Interviewer: Which surface of the target does the binder cover?

Designer: A mostly helical face of a helix-turn-helix domain-containing protein from Alphaproteobacteria, with nonpolar patches bordered by charged side chains. All structures and binding effects here are computed predictions, not measurements.

Interviewer: The target sequence is MDGAVARAVKLINDGALDAESVVSLAMRLGISSRHLARLFERYVGATPRQLAKTLRVQRAKRLLDAGGRTMTDIAFQAGFGSLRRFNAAFAEFYGRAPSSLRAKKNRG

The starting minibinder is MEEMIRRMVRELREAGSVEEARRIAEKYEKAAKKSGKPALAEVFEALVSHAEVVLEAERREREARQ

This is the structural model for those sequences.
Amino acid sequence: MDGAVARAVKLINDGALDAESVVSLAMRLGISSRHLARLFERYVGATPRQLAKTLRVQRAKRLLDAGGRTMTDIAFQAGFGSLRRFNAAFAEFYGRAPSSLRAKKNRG
Amino acid sequence: MEEMIRRMVRELREAGSVEEARRIAEKYEKAAKKSGKPALAEVFEALVSHAEVVLEAERREREARQ
Repeated sequence: MDGAVARAVKLINDGALDAESVVSLAMRLGISSRHLARLFERYVGATPRQLAKTLRVQRAKRLLDAGGRTMTDIAFQAGFGSLRRFNAAFAEFYGRAPSSLRAKKNRG
Repeated sequence: MEEMIRRMVRELREAGSVEEARRIAEKYEKAAKKSGKPALAEVFEALVSHAEVVLEAERREREARQ
């Protein structure tokens, strides 16, 4: 379906799957979740959930690099539902805790 | 539109580094601007962000095996 993949990617990048399910996202796009999954496999090469996870991790990385926020603030601003999920996802891709990658100074 | 997405993803799969992925991003973002479709540029930015995270994980996995 033309345009559906682009709309889905944009919505996910804007945080759609942070609080709602893939089924709900598919309904907003007017297609079944199975059809959305096939479109992502064909055009993106990742599932909608995988895309959402990597985008959350990327948002968190940018917030870490900018400095001035606690790990809790970064986790929730990036779209994670908990600090635990943030730490797990970050370690999955970067191989270590988010605090160990902070390039900016620590205070206290 | 979908063909540009598929083509970009194919190029990103062949990228061997974050630096290559960023060059691909610049190419496709310029193409989106020329097409008058800034929403498509947002899609390309998301795809590059995904690729950067995956490429970093792959690099770390290779180093861990050595």

How do they meet?

Designer: Binder helix 1 lies against target G3, A6, Y43 and V44, while helix 3 runs from target K10 past T54 and Q58 to F93 and Y94. Each step mutates the reference, the best design so far, and its mutations carry forward only if it improves on that design.

Interviewer: What happens with R6L and V53L?

Designer: Binder R6 touches target Y43, near the like-charged R42; binder V53 meets target T54, V57, Q58 and F93. Predicted affinity is much lower. L6 keeps Y43, but L53 trades V57 and Q58 for Y94, and binder E52 loses its hydrogen bond to Q58. Leucine may fit poorly there, though either mutation could be responsible.

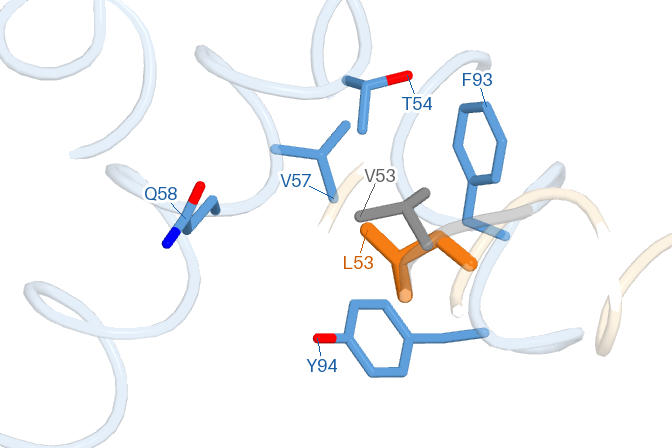
V53L beside target T54, V57, Q58, F93 and Y94, with the old side chain gray, the new orange and target residues blue. These views use one predicted model apiece and draw its polar contacts as dashes; the discussion ignores those that don't recur across predictions.

Interviewer: And E2D with A57V?

Designer: Binder E2 hydrogen-bonds to the backbone of target G3 and touches Y43; binder A57 rests against target F93. Predicted affinity is about the same, so neither is kept. The shorter aspartate bonds to the target backbone from G3 through A6, and valine still meets F93. Those added bonds bring no evident net gain.

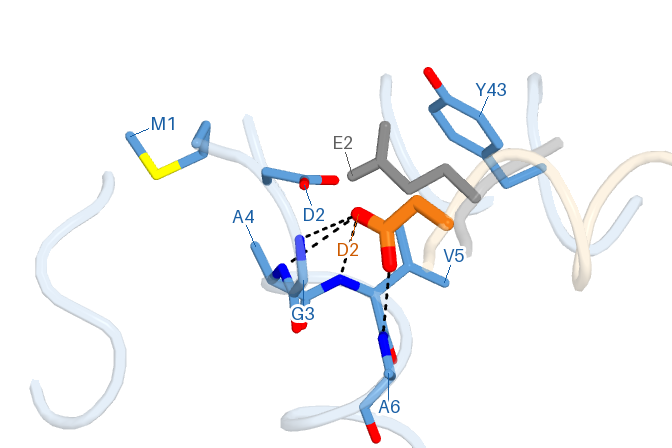
E2D with target G3 through A6 and Y43.

Interviewer: What about V9L and L47V?

Designer: Binder V9 sits against target V44, which binder L47 only grazes. The pair is expected to hurt badly. No reliable binding arrangement emerges, perhaps because reshaping both side chains spoils the fit around V44.

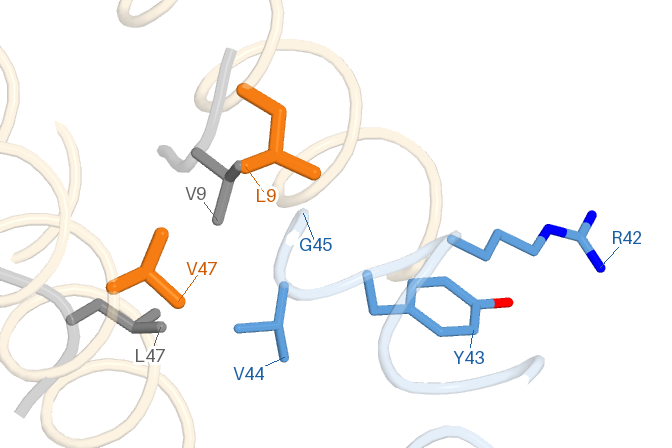
V9L and L47V near target Y43, V44 and G45.

Interviewer: How do E56K and R60Y fare?

Designer: Both binder residues touch target Y94, and R60 hydrogen-bonds to its backbone, despite target R96 nearby. The step is predicted to be very harmful. K56 still reaches Y94, but Y60 touches target G95 instead. Losing arginine's hold may matter, as may the charge reversal at 56.

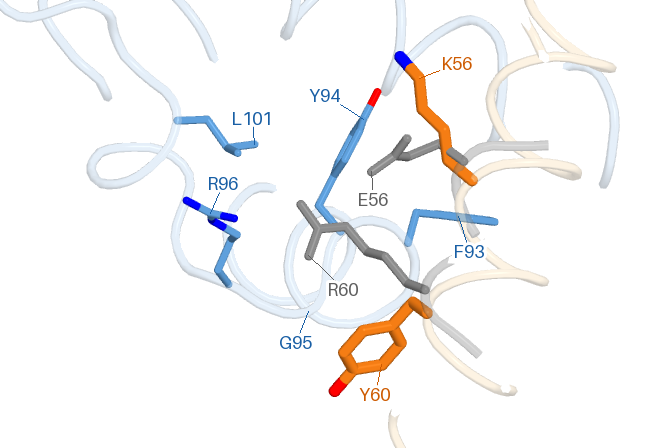
R60Y and E56K near target Y94, G95 and R96.

Interviewer: Suppose E2D comes with S35L?

Designer: Binder E2 contacts target G3 and Y43, while S35, in helix 2, has no consistent target contact. Predicted affinity is higher, and this becomes the reference. D2 again bonds to the backbone from G3 through A6, where a helix begins and exposed amide groups suit a carboxylate. L35 stays off the target, but binder A39 and V43 gain contact with target K10. Since E2D with A57V is neutral, aspartate cannot take sole credit.

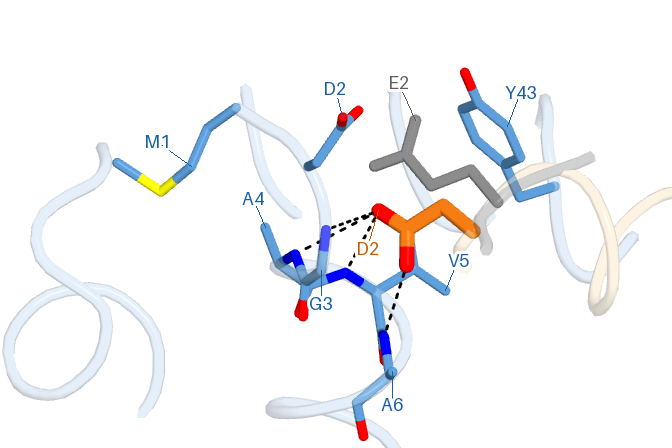
E2D alongside target G3, A4, V5 and A6.

Interviewer: Then D2E with S49P?

Designer: Binder D2 holds that stretch of backbone, and S49, within helix 3, touches target Q58. Predicted affinity falls sharply. Glutamate loses the backbone bonds. Proline keeps Q58 and adds target L55, but lacks the amide hydrogen a helix needs, so both mutations are plausible causes.

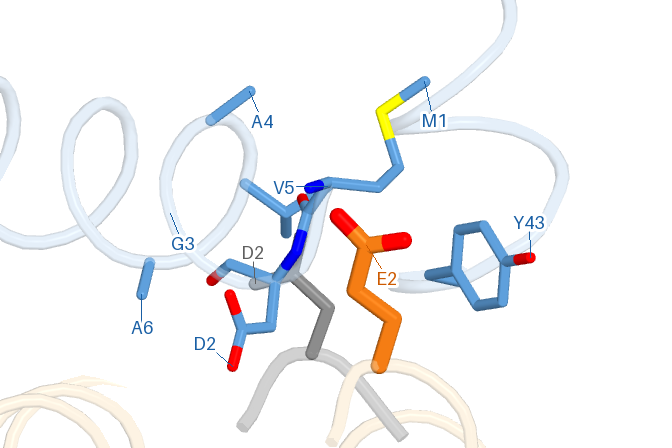
D2E near target G3 through A6 and Y43.

Interviewer: What do E3D and R13Y do?

Designer: Binder E3 only brushes target Y43, and binder R13 brushes target G45. Together they are expected to hurt greatly. The complex cannot be modelled with confidence, which such faint original contacts do not explain.

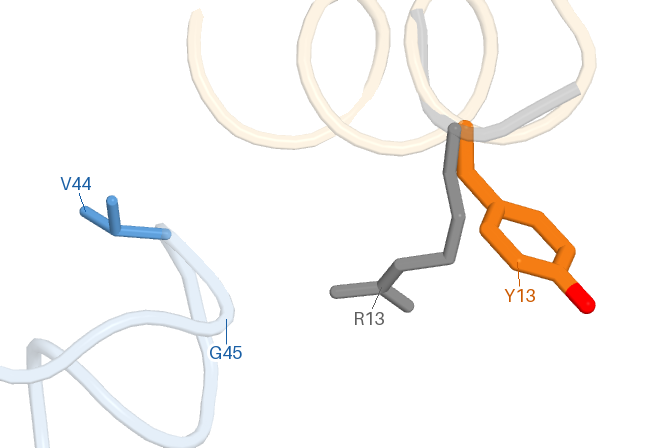
R13Y, overlaid on the reference pose, near target V44 and G45.

Interviewer: And I5L with A46W?

Designer: Binder I5 lies against target V5 and A6; binder A46 faces target N13 and L55. Predicted affinity is far lower. No dependable placement results. Tryptophan probably overfills the space alanine occupies, although I5L may contribute.

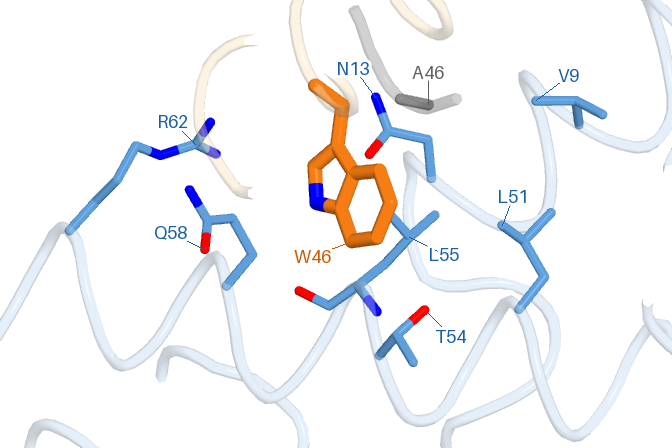
A46W, overlaid on the reference pose, among target V9, N13 and L55.

Interviewer: What about A39L with S49P?

Designer: Binder A39 touches target K10, and binder S49 touches target Q58. This is predicted to be strongly harmful. L39 adds target A6 and proline retains Q58, but binder D2 loses its bonds to target A4 and V5. Proline is common to this step and the earlier D2E pairing, so helix distortion is a reasonable suspicion.

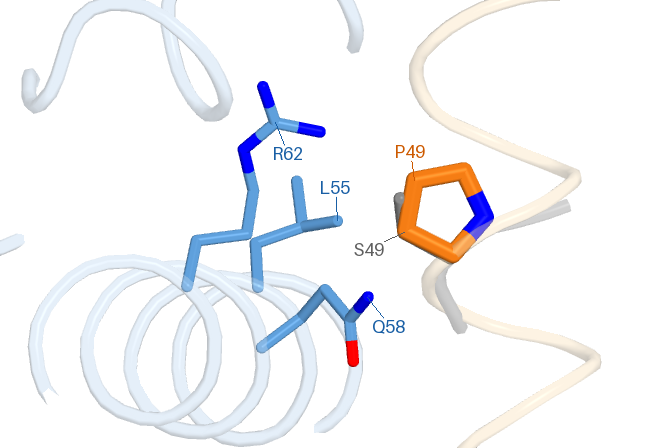
S49P beside target L55, Q58 and R62.

Interviewer: How about L47V and E56G?

Designer: Binder L47 skims target V44, and binder E56 leans on target Y94. The expected harm is large. The binder has no convincing position. Glycine removes a side chain and tends to loosen helices, but L47V also appears in an earlier heavy loss.

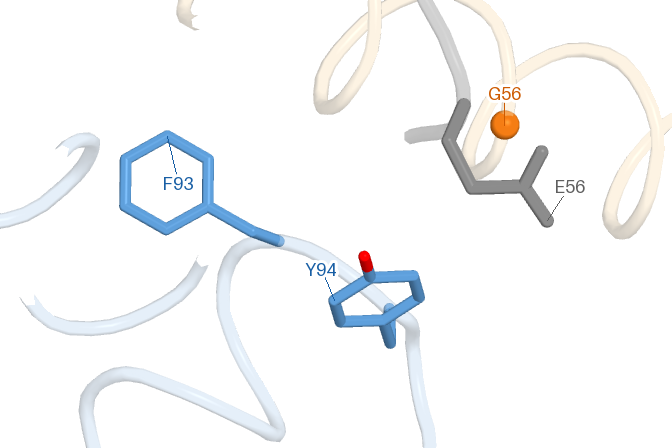
E56G near target F93 and Y94.

Interviewer: What follows from V53I and V54L?

Designer: In this reference, binder V53 meets target T54, Q58 and F93, while binder V54 hardly reaches target T54. The pair is predicted to be harmless but no help, and is not kept. I53 retains those contacts and adds target Y94; L54 remains marginal. Isoleucine branches near the backbone like valine, which may preserve the fit.

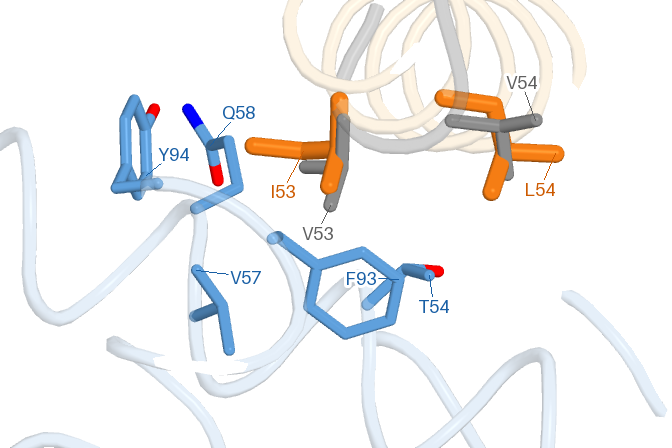
V53I and V54L with target T54, Q58, F93 and Y94.

Interviewer: And H50Y with E52Y?

Designer: Binder H50 touches target L51 and hydrogen-bonds to T54; binder E52 hydrogen-bonds to target Q58. Predicted affinity drops steeply. Y50 still touches L51 and T54 and adds target A46, while Y52 makes no lasting contact. Both hydrogen bonds vanish, suggesting that aromatic bulk cannot replace well-placed polar groups here.

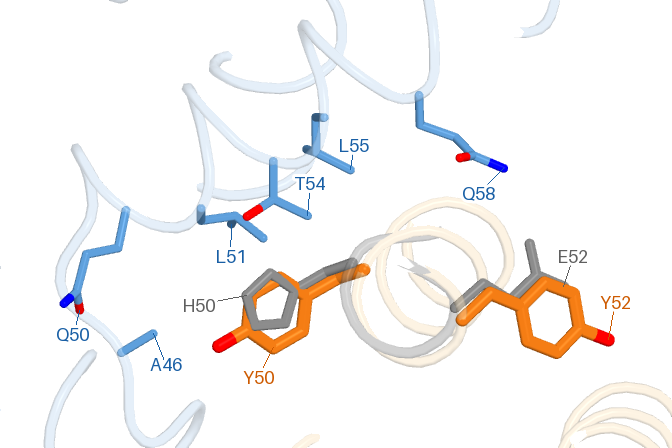
H50Y and E52Y near target L51, T54 and Q58.

Interviewer: What if I5L comes with E56R?

Designer: Binder I5 contacts target V5 and A6, and binder E56 contacts target Y94. This is expected to hurt. R56 keeps Y94, but L5 loses its hold and merely grazes target D2. The binder's own D2 loses backbone bonds and approaches that like-charged residue, so helix 1 may be seated less well.

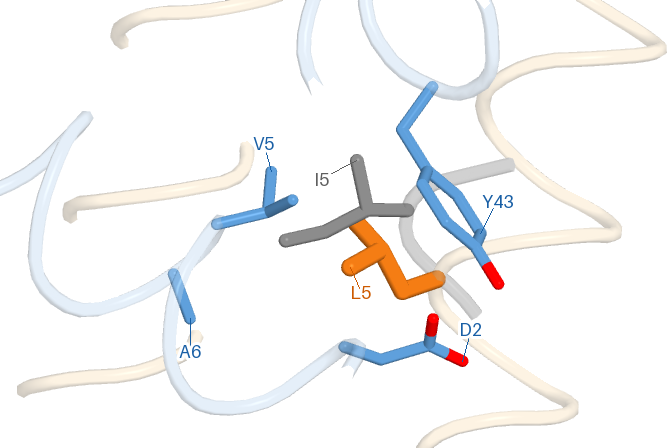
I5L near target D2, V5 and A6.

Interviewer: How do V53N and R60Y turn out?

Designer: Binder V53 nestles among target T54, Q58 and F93, and binder R60 bonds to target Y94's backbone. Predicted affinity is much lower. There is no trustworthy model of the complex. Asparagine may suit this largely nonpolar patch poorly, but R60Y, also present in an earlier loss, could suffice.

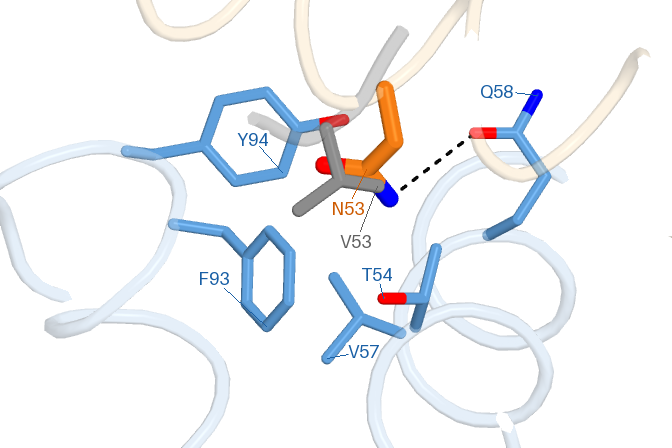
V53N among target T54, V57, Q58 and F93.

Interviewer: And R6M with R60K?

Designer: Binder R6 rests against target Y43 near R42, and binder R60 against target Y94. The combination is predicted to be very harmful. Methionine keeps Y43 and removes a like-charge pairing, while lysine loses the hydrogen bond and scarcely reaches Y94. Arginine's long reach and flat end may suit these tyrosines, though neither position is isolated.

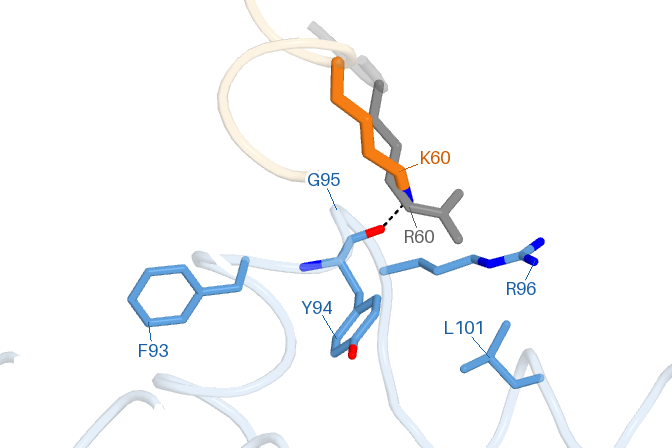
R60K near target F93, Y94 and R96.

Interviewer: What about K33R and K37L?

Designer: Binder K33 is in helix 2 and K37 in the following loop, neither in regular contact with the target. The pair is predicted to be helpful and becomes the reference. Both new residues also stay clear. Binder S49 gains a hydrogen bond to target R62, while binder R60 loses its bond to Y94, so that bond appears dispensable. The effect may be indirect; the contacts do not explain it.

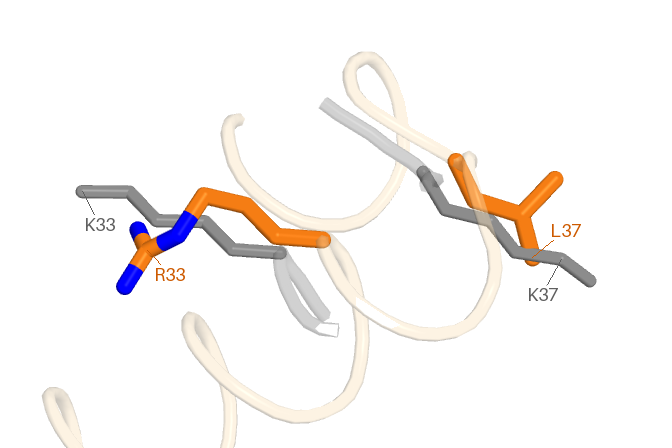
K33R and K37L, with no target residue close enough to draw.

Interviewer: What happens with E45W and A46Q?

Designer: Binder E45 forms a salt bridge with target R62, and binder A46 sits against target N13 and L55. They are expected to hurt severely. No credible bound arrangement is found. Tryptophan cannot form that salt bridge, and glutamine may crowd the neighboring site.

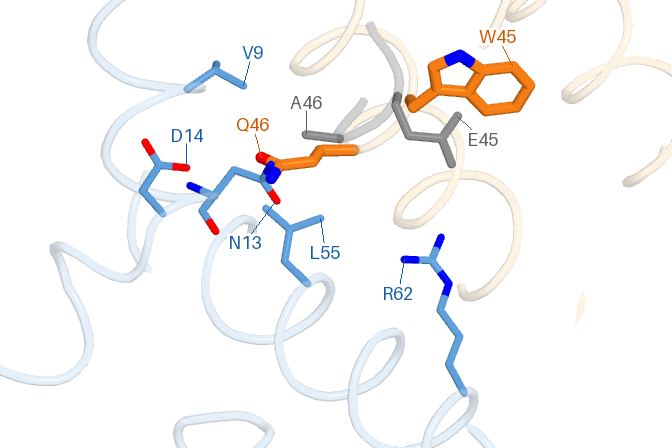
A46Q and E45W, overlaid on the reference pose, near target N13, L55 and R62.

Interviewer: And V9W with A57W?

Designer: Binder V9 meets target V44, and binder A57 meets target F93. Predicted affinity is far lower. Both tryptophans keep those partners, and W9 adds target G45 and a hydrogen bond to V44's backbone. The contacts alone do not account for the loss, though bulky rings may hinder close seating.

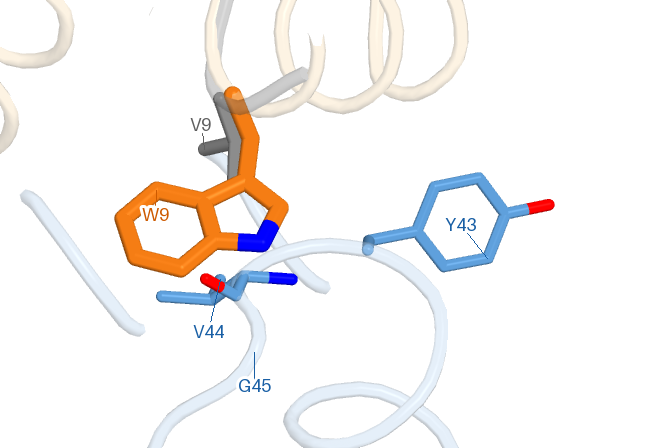
V9W beside target Y43, V44 and G45.

Interviewer: How do R13Y and A46V fare?

Designer: Binder R13 lightly touches target V44 and G45; binder A46 faces target N13 and L55. Predicted affinity is lower. Y13 has no persistent contact. V46 adds target V9, but binder A39 and V43 lose target K10, and binder S49 loses its bond to R62. Even valine may nudge helix 3 aside, although R13Y could share the blame.

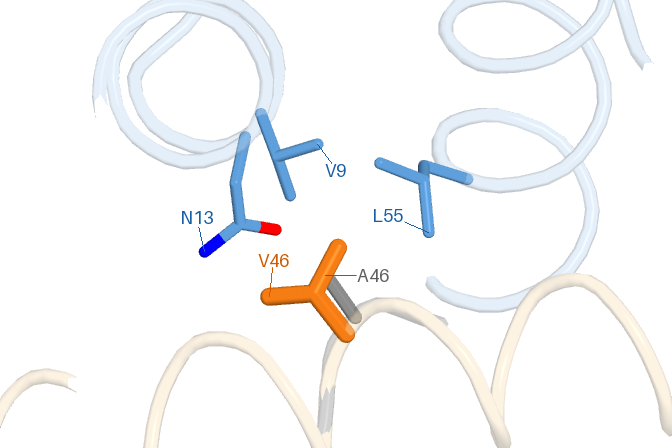
A46V with target V9, N13 and L55.

Interviewer: Which design is best overall?

Designer: The one carrying E2D, K33R, S35L and K37L, with higher predicted affinity than the start and a confidently modelled interface: MDEMIRRMVRELREAGSVEEARRIAEKYEKAARKLGLPALAEVFEALVSHAEVVLEAERREREARQ

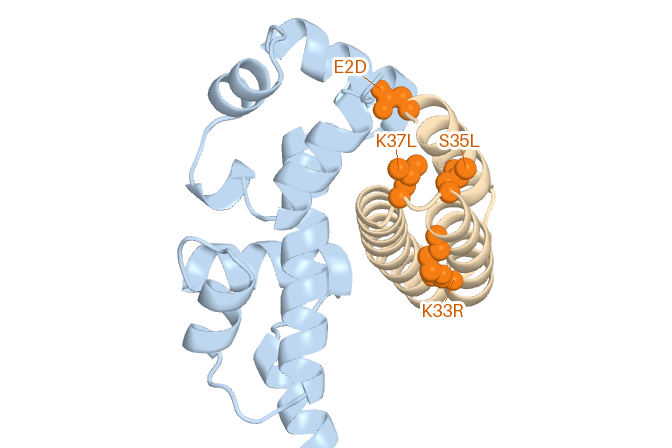
The final complex, target pale blue and binder pale orange, with changed side chains as orange spheres.

Interviewer: What does this target want from a binder?

Designer: Mutations come in pairs, so single-position preferences are inferences. On helix 1, the predictions favor aspartate at 2 against the target's exposed backbone, I5 against target V5 and A6, R6 against Y43, and compact V9 against V44.

On helix 3, they favor binder E42 and E45 pairing with target K10 and R62, nonpolar V43 against target A6 and V9, and small A46 against N13 and L55. Binder S49, H50 and E52 supply hydrogen bonds to target R62, T54 and Q58. Valine or isoleucine suits 53, and alanine or valine 57, beside target F93, with binder R60 against Y94.

The predictions argue against proline or glycine within helix 3, enlarging binder positions 9 and 46, and exchanging its hydrogen-bonding side chains for bulky aromatics.